Side-chain replacements in a minibinder against a Fusarium BTB domain protein

The target was a BTB domain-containing protein from Fusarium, possibly a single domain of it: MSNTRVAIDPDGDTLVILATKQDPPSSKEPTEPAGTESPTFIEKHFLCSQKHLTLSSRRASKLFSSAFKEALKQDDGLYYWNFGDVFDIQAFEMVLKVIHGKTRGVPQNAEPDLLSKIASIVDDLECYDALSFCAERWLLLYDGYSYLLLERMDKTLA

The starting design was a minibinder of 63 residues: SKEKEERKKKLLVLMVGAAFKHLGAKNATQKAKDNGEDPEIFEKEEREYQARYEILKAELNSL

Computed backbone of the complex, before any changes:
């Protein structure tokens, strides 16, 4: 049985860990200790670059320049940044990819729920610069059409 | 200016949040109607997120 982690940066030095609750209906396991199965958390481990995190995220910059344990390299040579059940896994992974300049895996037409969750995470991490490029594209999707640049001019004239 | 540019980037992200929460609420309104449920809370969210989007857009345009 292999432990899987998502390598946002294969050469990364920081393990960012997000806990989240499993969907109750789809987590029906054949195992009997269901009562003790109440910790239905999934931990996703993201291998990241501390440099990318701190350059893009003010929250990361403050954390890794602090005296907190997250700023200390552990025995395995990695820094650890743990989050509780605070973010959507898919949205968080996309934010981490954008922070590392890896926009290839970011869907061009994401559902509104996902995009709003991404925006909330970016605001929480204060990594606005990393997402501003994507934000402009997503606002064009919201407005729906290339003619919306001309619409801005038309509304000014109205 | 550096401060104005940083503020613009923040506003763009906040606008994405409001815009797609508005669309999400619009979809939830329609889903509630399709399921025979009361859409009122989602219709209220539609109006609130649309209004927030417009406020943020006005701030951006004023930079």
């Amino acid at each position: 049985m292999s432990n899987t982690r998502v390598a946002i940066d294969p050469d990364g030095d920081t393990l960012v860990i997000l806990a989240t609750k499993q969907d109750p209906p789809s987590s029906k396991e054949p195992t009997e200790p269901a009562g003790t199965e109440s910790p239905t958390f999934i931990e996703k481990h993201f291998l990241c670059s501390q440099k990318h995190l701190t350059l893009s995220s003010r929250r990361a910059s403050k954390l890794f320049s602090s005296a907190f344990k997250e700023a200390l390299k552990q025995d395995d040579g990695l820094y650890y940044w743990n989050f509780g059940d605070v973010f959507d896994i898919q949205a968080f992974e996309m934010v981490l990819k954008v922070i590392h300049g890896k926009t290839r895996g970011v869907p061009q037409n994401a559902e509104p729920d996902l995009l709003s969750k991404i925006a909330s995470i970016v605001d929480d991490l204060e990594c606005y610069d990393a997402l501003s490029f994507c934000a402009e594209r997503w606002l064009l999707l919201y407005d729906g059409y290339s003619y919306l640049l001309l619409e801005r001019m038309d509304k000014t004239l109205a | 200016s550096k401060e104005k540019e940083e503020r613009k980037k923040k506003l763009l992200v906040l606008m994405v949040g409001a815009a797609f929460k508005h669309l999400g609420a619009k979809n939830a309104t329609q889903k509630a109607k399709d399921n025979g449920e009361d859409p009122e809370i989602f219709e209220k969210e539609e109006r609130e997120y649309q209004a927030r989007y417009e406020i943020l857009k006005a701030e951006l345009n004023s930079l």

The site was a helical surface where the target's hydrophobic Pro112, Leu115, Ala119, Tyr128, Trp138, Leu139 and Tyr142 lay among serines and acidic residues. The binder met it mainly with its first helix, joined by Tyr53 from the second. Every structure was computed, so each statement about binding is a prediction from a model, not a measurement. Each trial made one replacement in the binder's running best and was compared with it.

The first trial, Gln30Arg, left the modelled interface about the same. Neither side chain kept a steady contact with the target, so the added charge apparently had nothing to act on. Gln30 stayed.

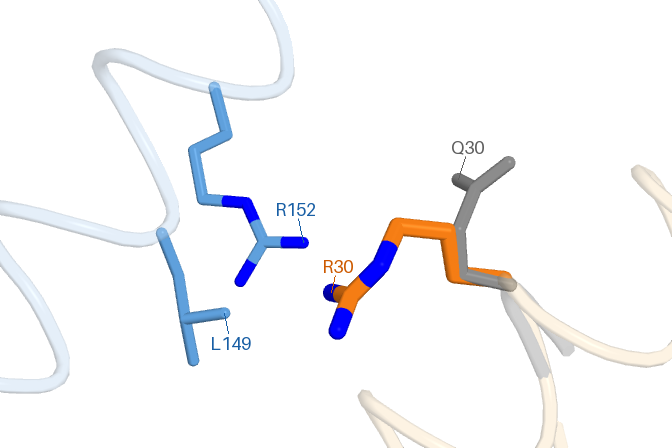
Gln30Arg near target Leu149 and Arg152, with the old binder laid onto the new pose, the old side chain gray, the new one orange and target residues blue. These views use one predicted model apiece and draw its polar contacts as dashes; the text goes by what most predictions agree on, which may be fewer bonds.

With Phe20Pro, the modelled interface deteriorated sharply. Phenylalanine had reached target Pro112, Leu115, Trp138 and Tyr142, but proline missed both aromatic residues, and binder Leu23 lost Pro112. Proline also lacks the backbone NH that a helix needs for hydrogen bonding, so it may have strained the binding helix. It was discarded.

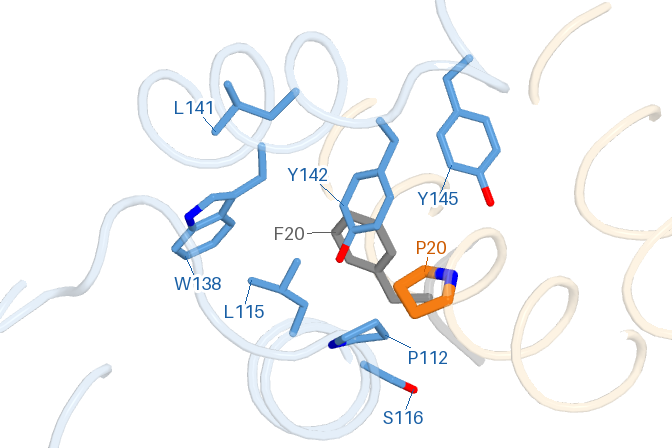
Phe20Pro with target Pro112, Leu115, Trp138 and Tyr142.

Gly17Ile made the modelled interaction stronger. Glycine, in the first helix, had only grazed target Ser116 and Ala119, whereas isoleucine rested against Ala119 and Ser120. Its hydrocarbon side chain probably filled unused space. This design became the running best.

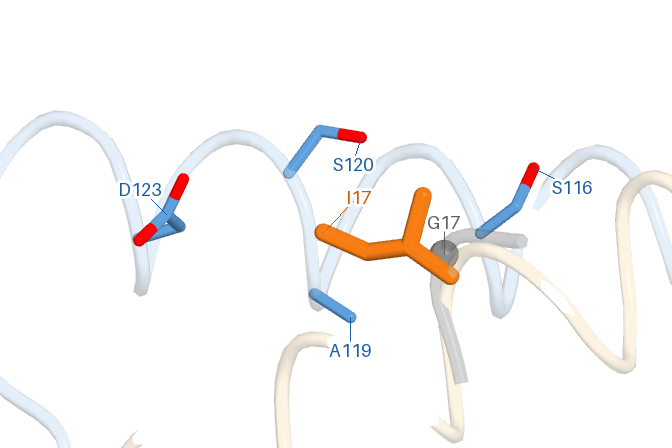
Gly17Ile with target Ser116, Ala119 and Ser120.

Ala19Gly made little difference to the prediction. Removing the methyl group reduced the contact with target Tyr142 to a faint touch, which suggested that this contact contributed little. Alanine was retained.

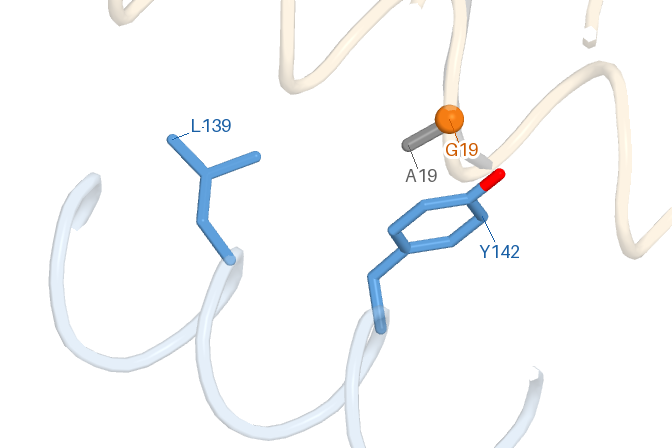
Ala19Gly with target Leu139 and Tyr142.

Glu6Ala came out about level. Near the start of the first helix, glutamate had merely brushed target Arg58, and alanine had no lasting contact. The opposite charges had apparently never formed a useful pair, and Glu6 stayed.

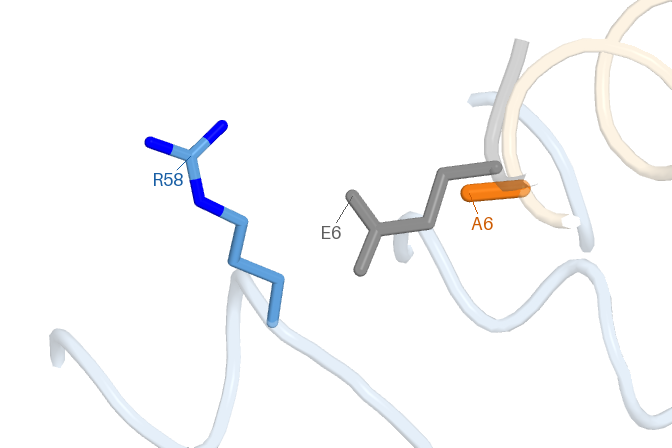
Glu6Ala with target Arg58.

Phe20Ser came out ahead in the prediction. Serine kept contact with target Pro112, Leu115 and Ser116 but gave up Trp138 and Tyr142. Binder Ala19 and Leu23 now reached Trp138, while Val16 traded Trp138 for Leu115. A small side chain may have let its neighbours settle against the target, without the backbone penalty of proline. Ser20 joined Ile17 in the running best.

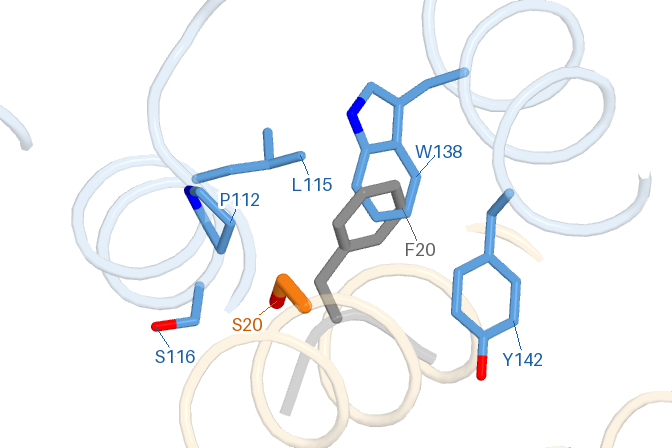
Phe20Ser with target Pro112, Leu115, Ser116, Trp138 and Tyr142.

The modelled interface improved with Gly24Ile. One helical turn beyond position 20, glycine had scarcely met target Pro112, while isoleucine lay against both Pro112 and Asp113. Covering the nonpolar proline ring was a plausible source of the gain. Ile24 was carried forward with Ile17 and Ser20.

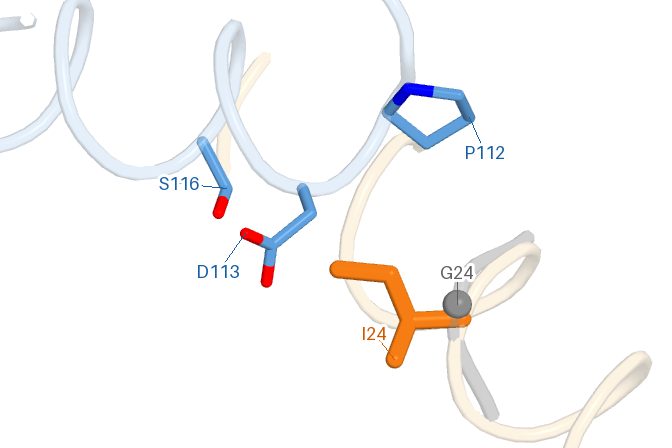
Gly24Ile with target Pro112 and Asp113.

Leu23His made the modelled interaction much weaker. Leucine had spanned target Pro112, Trp138 and Tyr142, but histidine reached only Pro112. Its flat, polar ring seemed a poor substitute for an aliphatic group in this hydrophobic cluster, and Leu23 remained.

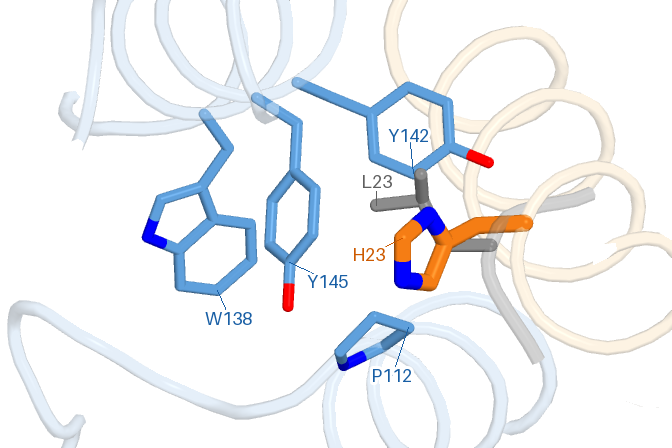
Leu23His with target Pro112, Trp138 and Tyr142.

Ile24Lys fell behind in the prediction. Lysine formed a salt bridge with target Asp113 but lost the contact with Pro112. Charge pairs near solvent often yield little because water already stabilizes both partners, and this one apparently could not repay the lost nonpolar contact. Ile24 was kept.

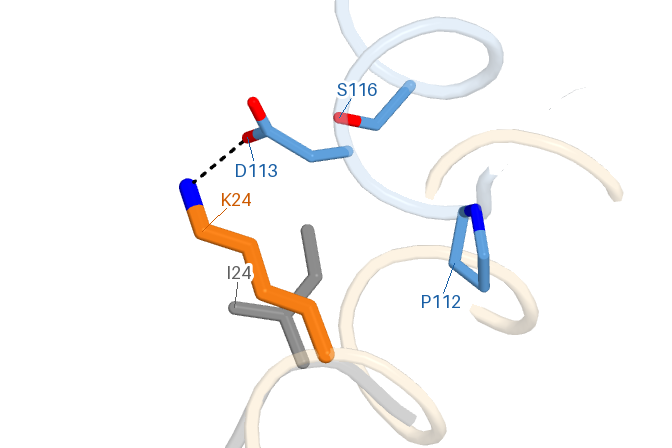
Ile24Lys with target Pro112 and Asp113.

After Lys26Glu, the modelled interface was essentially unchanged. Lysine had no steady partner, whereas glutamate lay against target Tyr145 and hydrogen-bonded to it. Binder Leu23 also reached Tyr145, and His22 settled against Tyr142. The contacts did not explain why these additions brought no gain, and the replacement was not adopted.

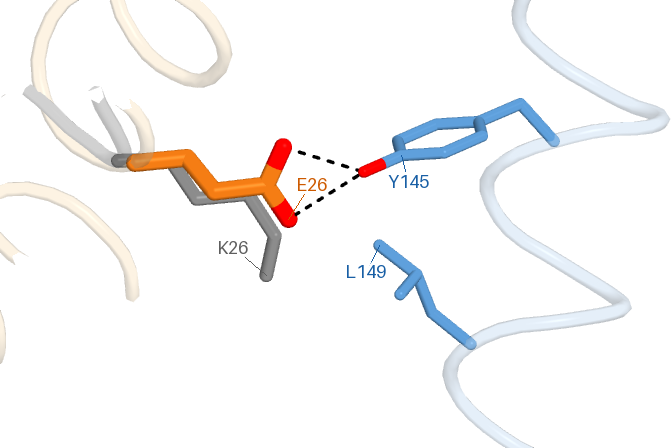
Lys26Glu with target Tyr145 and Leu149.

Ala19Gly, now tried alongside Ser20 and Ile24, again came out level. Alanine had rested on target Trp138 and Tyr142, which glycine only skimmed. Binder Ser20 gained Trp138, while Lys8 lost its salt bridge with Glu136 and Lys9 lost Ser132. The methyl group still appeared dispensable, but removing it offered nothing, so it stayed.

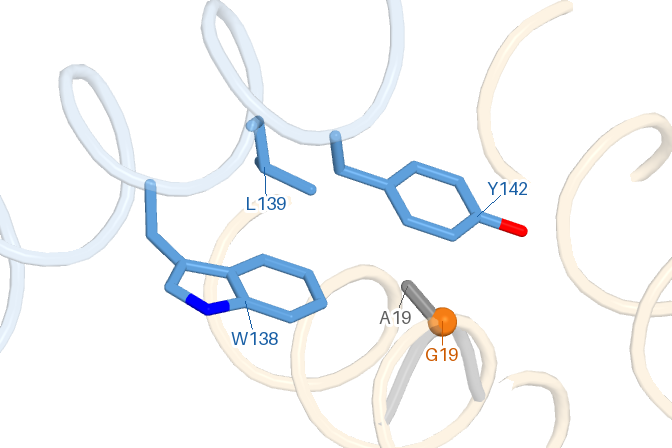
Ala19Gly with target Trp138, Leu139 and Tyr142.

Ser20Ile caused a large deterioration in the modelled interface. In the running best, serine touched target Pro112 and Ser116, and isoleucine added Leu115 and Trp138. However, binder Val16 lost Ala119, Ile17 lost Ser120 and Leu23 lost Pro112. The bulkier branched side chain may have propped the helix away from the target, gaining contacts at its neighbours' expense. It was rejected.

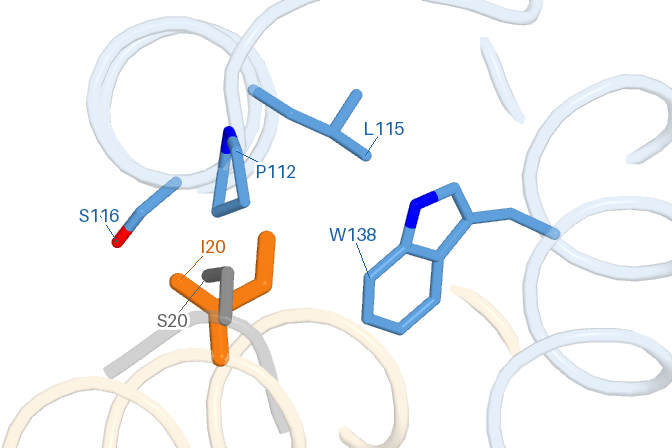
Ser20Ile with target Pro112, Leu115, Ser116 and Trp138.

Ser20Thr neither strengthened nor weakened the modelled interaction appreciably. Threonine reached the same target residues as isoleucine and hydrogen-bonded to Ser116, without the losses nearby. Both are branched next to the backbone, so threonine's smaller size and hydroxyl probably explained why it was tolerated. Ser20 remained.

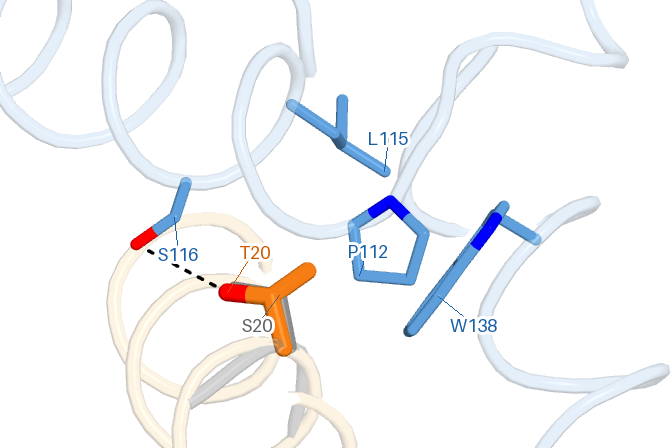
Ser20Thr with target Pro112, Leu115, Ser116 and Trp138.

The prediction held steady with Leu23Ile. Isoleucine preserved the contacts with target Pro112, Trp138 and Tyr142. Set beside the histidine result, this suggested that hydrophobic bulk mattered more here than the exact branching. The running best kept leucine.

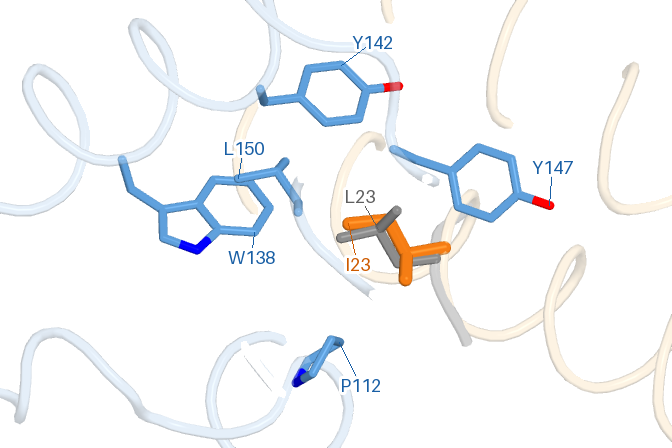
Leu23Ile with target Pro112, Trp138 and Tyr142.

Ala19Lys weakened the modelled interaction. Lysine gave up alanine's contact with target Trp138 and only brushed Leu139, Tyr142 and Asp143, forming no salt bridge. Binder Val16 shifted from Leu115 to Trp138, Val13 lost Leu131, and His22 lost its hydrogen bond to Tyr142. A position that accepted alanine or glycine seemed unable to house a long, charged chain, so Ala19 stayed.

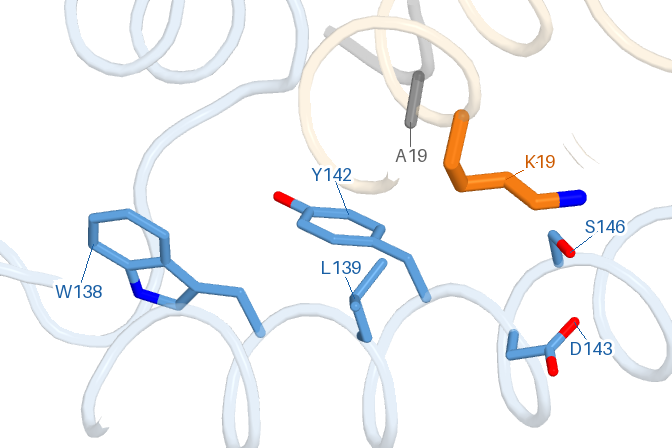
Ala19Lys with target Trp138, Leu139, Tyr142 and Asp143.

Val13Gln came out far behind in the prediction. Valine had nestled among target Ala119, Val122, Tyr128 and Leu131. Glutamine kept Val122 and Tyr128 and hydrogen-bonded to the backbone of Leu131, but lost the close fit against Ala119 and Leu131. Binder Lys9 gained Tyr128 and Val16 gained Trp138, while Lys8 lost its Glu136 salt bridge and Tyr53 lost Leu139. The hydrogen bond probably could not offset placing a longer, polar group in a hydrophobic pocket. Val13 was retained.

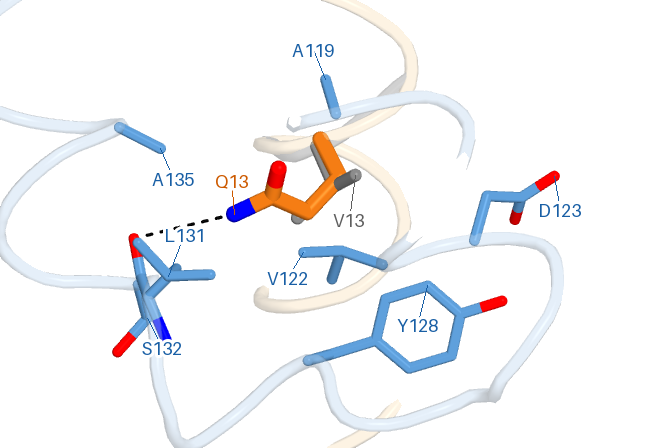
Val13Gln with target Ala119, Val122, Tyr128 and Leu131.

Lys10Gln left the modelled interaction about as strong as before. Both side chains leaned on target Tyr128, and binder Leu23 picked up Tyr145. The contact at position 10 evidently needed no positive charge, and the running best was unchanged.

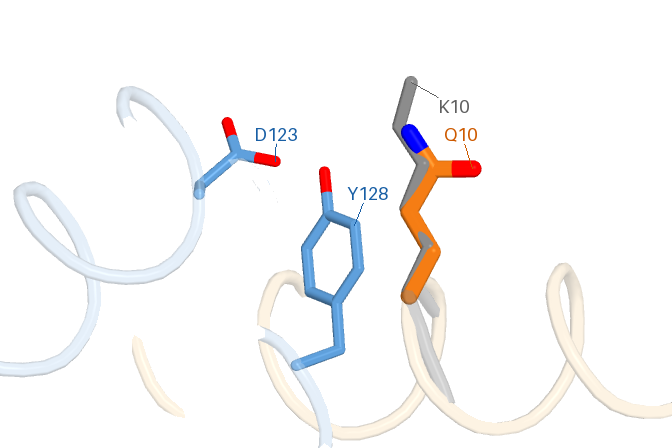
Lys10Gln with target Asp123 and Tyr128.

With Lys57Glu, the modelled interface deteriorated. From the second helix, lysine had formed a salt bridge with target Asp143, and glutamate put a negative charge beside that same aspartate. Exchanging attraction for repulsion was the likely cause, and Lys57 stayed.

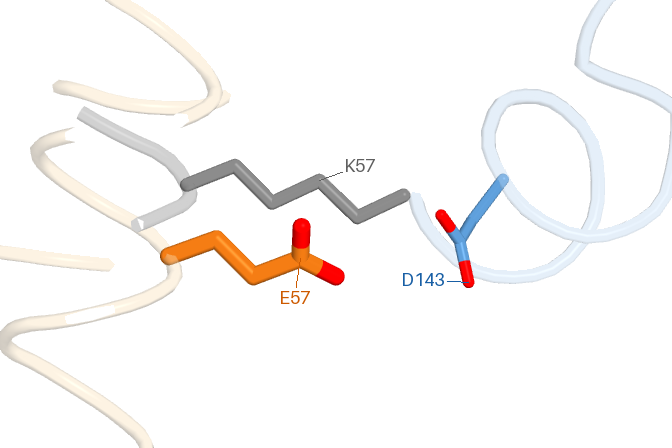
Lys57Glu with target Asp143.

The best design overall carried Gly17Ile + Phe20Ser + Gly24Ile. It came out far ahead of the start in the prediction, with a confidently modelled interface: SKEKEERKKKLLVLMVIAASKHLIAKNATQKAKDNGEDPEIFEKEEREYQARYEILKAELNSL

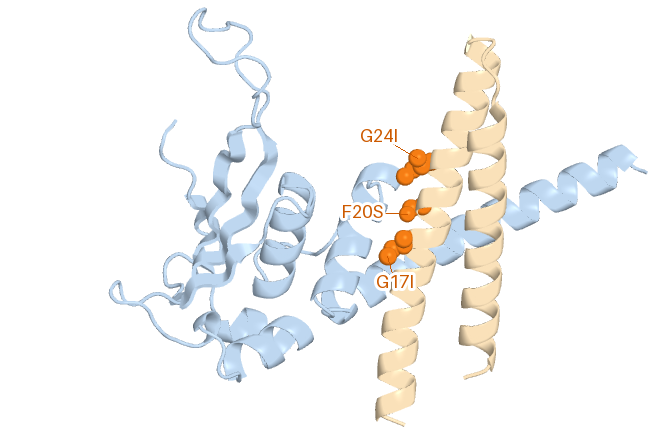
The final complex, with the target pale blue, the binder pale orange and the side chains that differ from the start as orange spheres.

The predictions favored a helix presenting aliphatic side chains along this target. Binder position 13 suited valine in the pocket by target Val122 and Leu131, and position 23 suited leucine or isoleucine against Pro112, Trp138 and Tyr142. Isoleucine beat glycine at 17, over target Ala119 and Ser120, and at 24, over Pro112. Between these, small residues fared best: alanine or glycine at 19, and serine or threonine at 20. Binder Lys57 complemented target Asp143. Binder Lys8, Lys9, Leu12, Met15, Val16, His22 and Tyr53 also made contacts but were never varied, while the replacements at 6, 10, 26 and 30 mattered little.

The predictions argued against polar or charged replacements at binder positions 13, 23 and 24, lysine at 19, proline or a bulky hydrophobic residue at 20, and an acid facing target Asp143. They favored side chains that filled the available space without displacing their neighbours, and a new hydrogen bond or salt bridge did not make up for lost hydrophobic fit.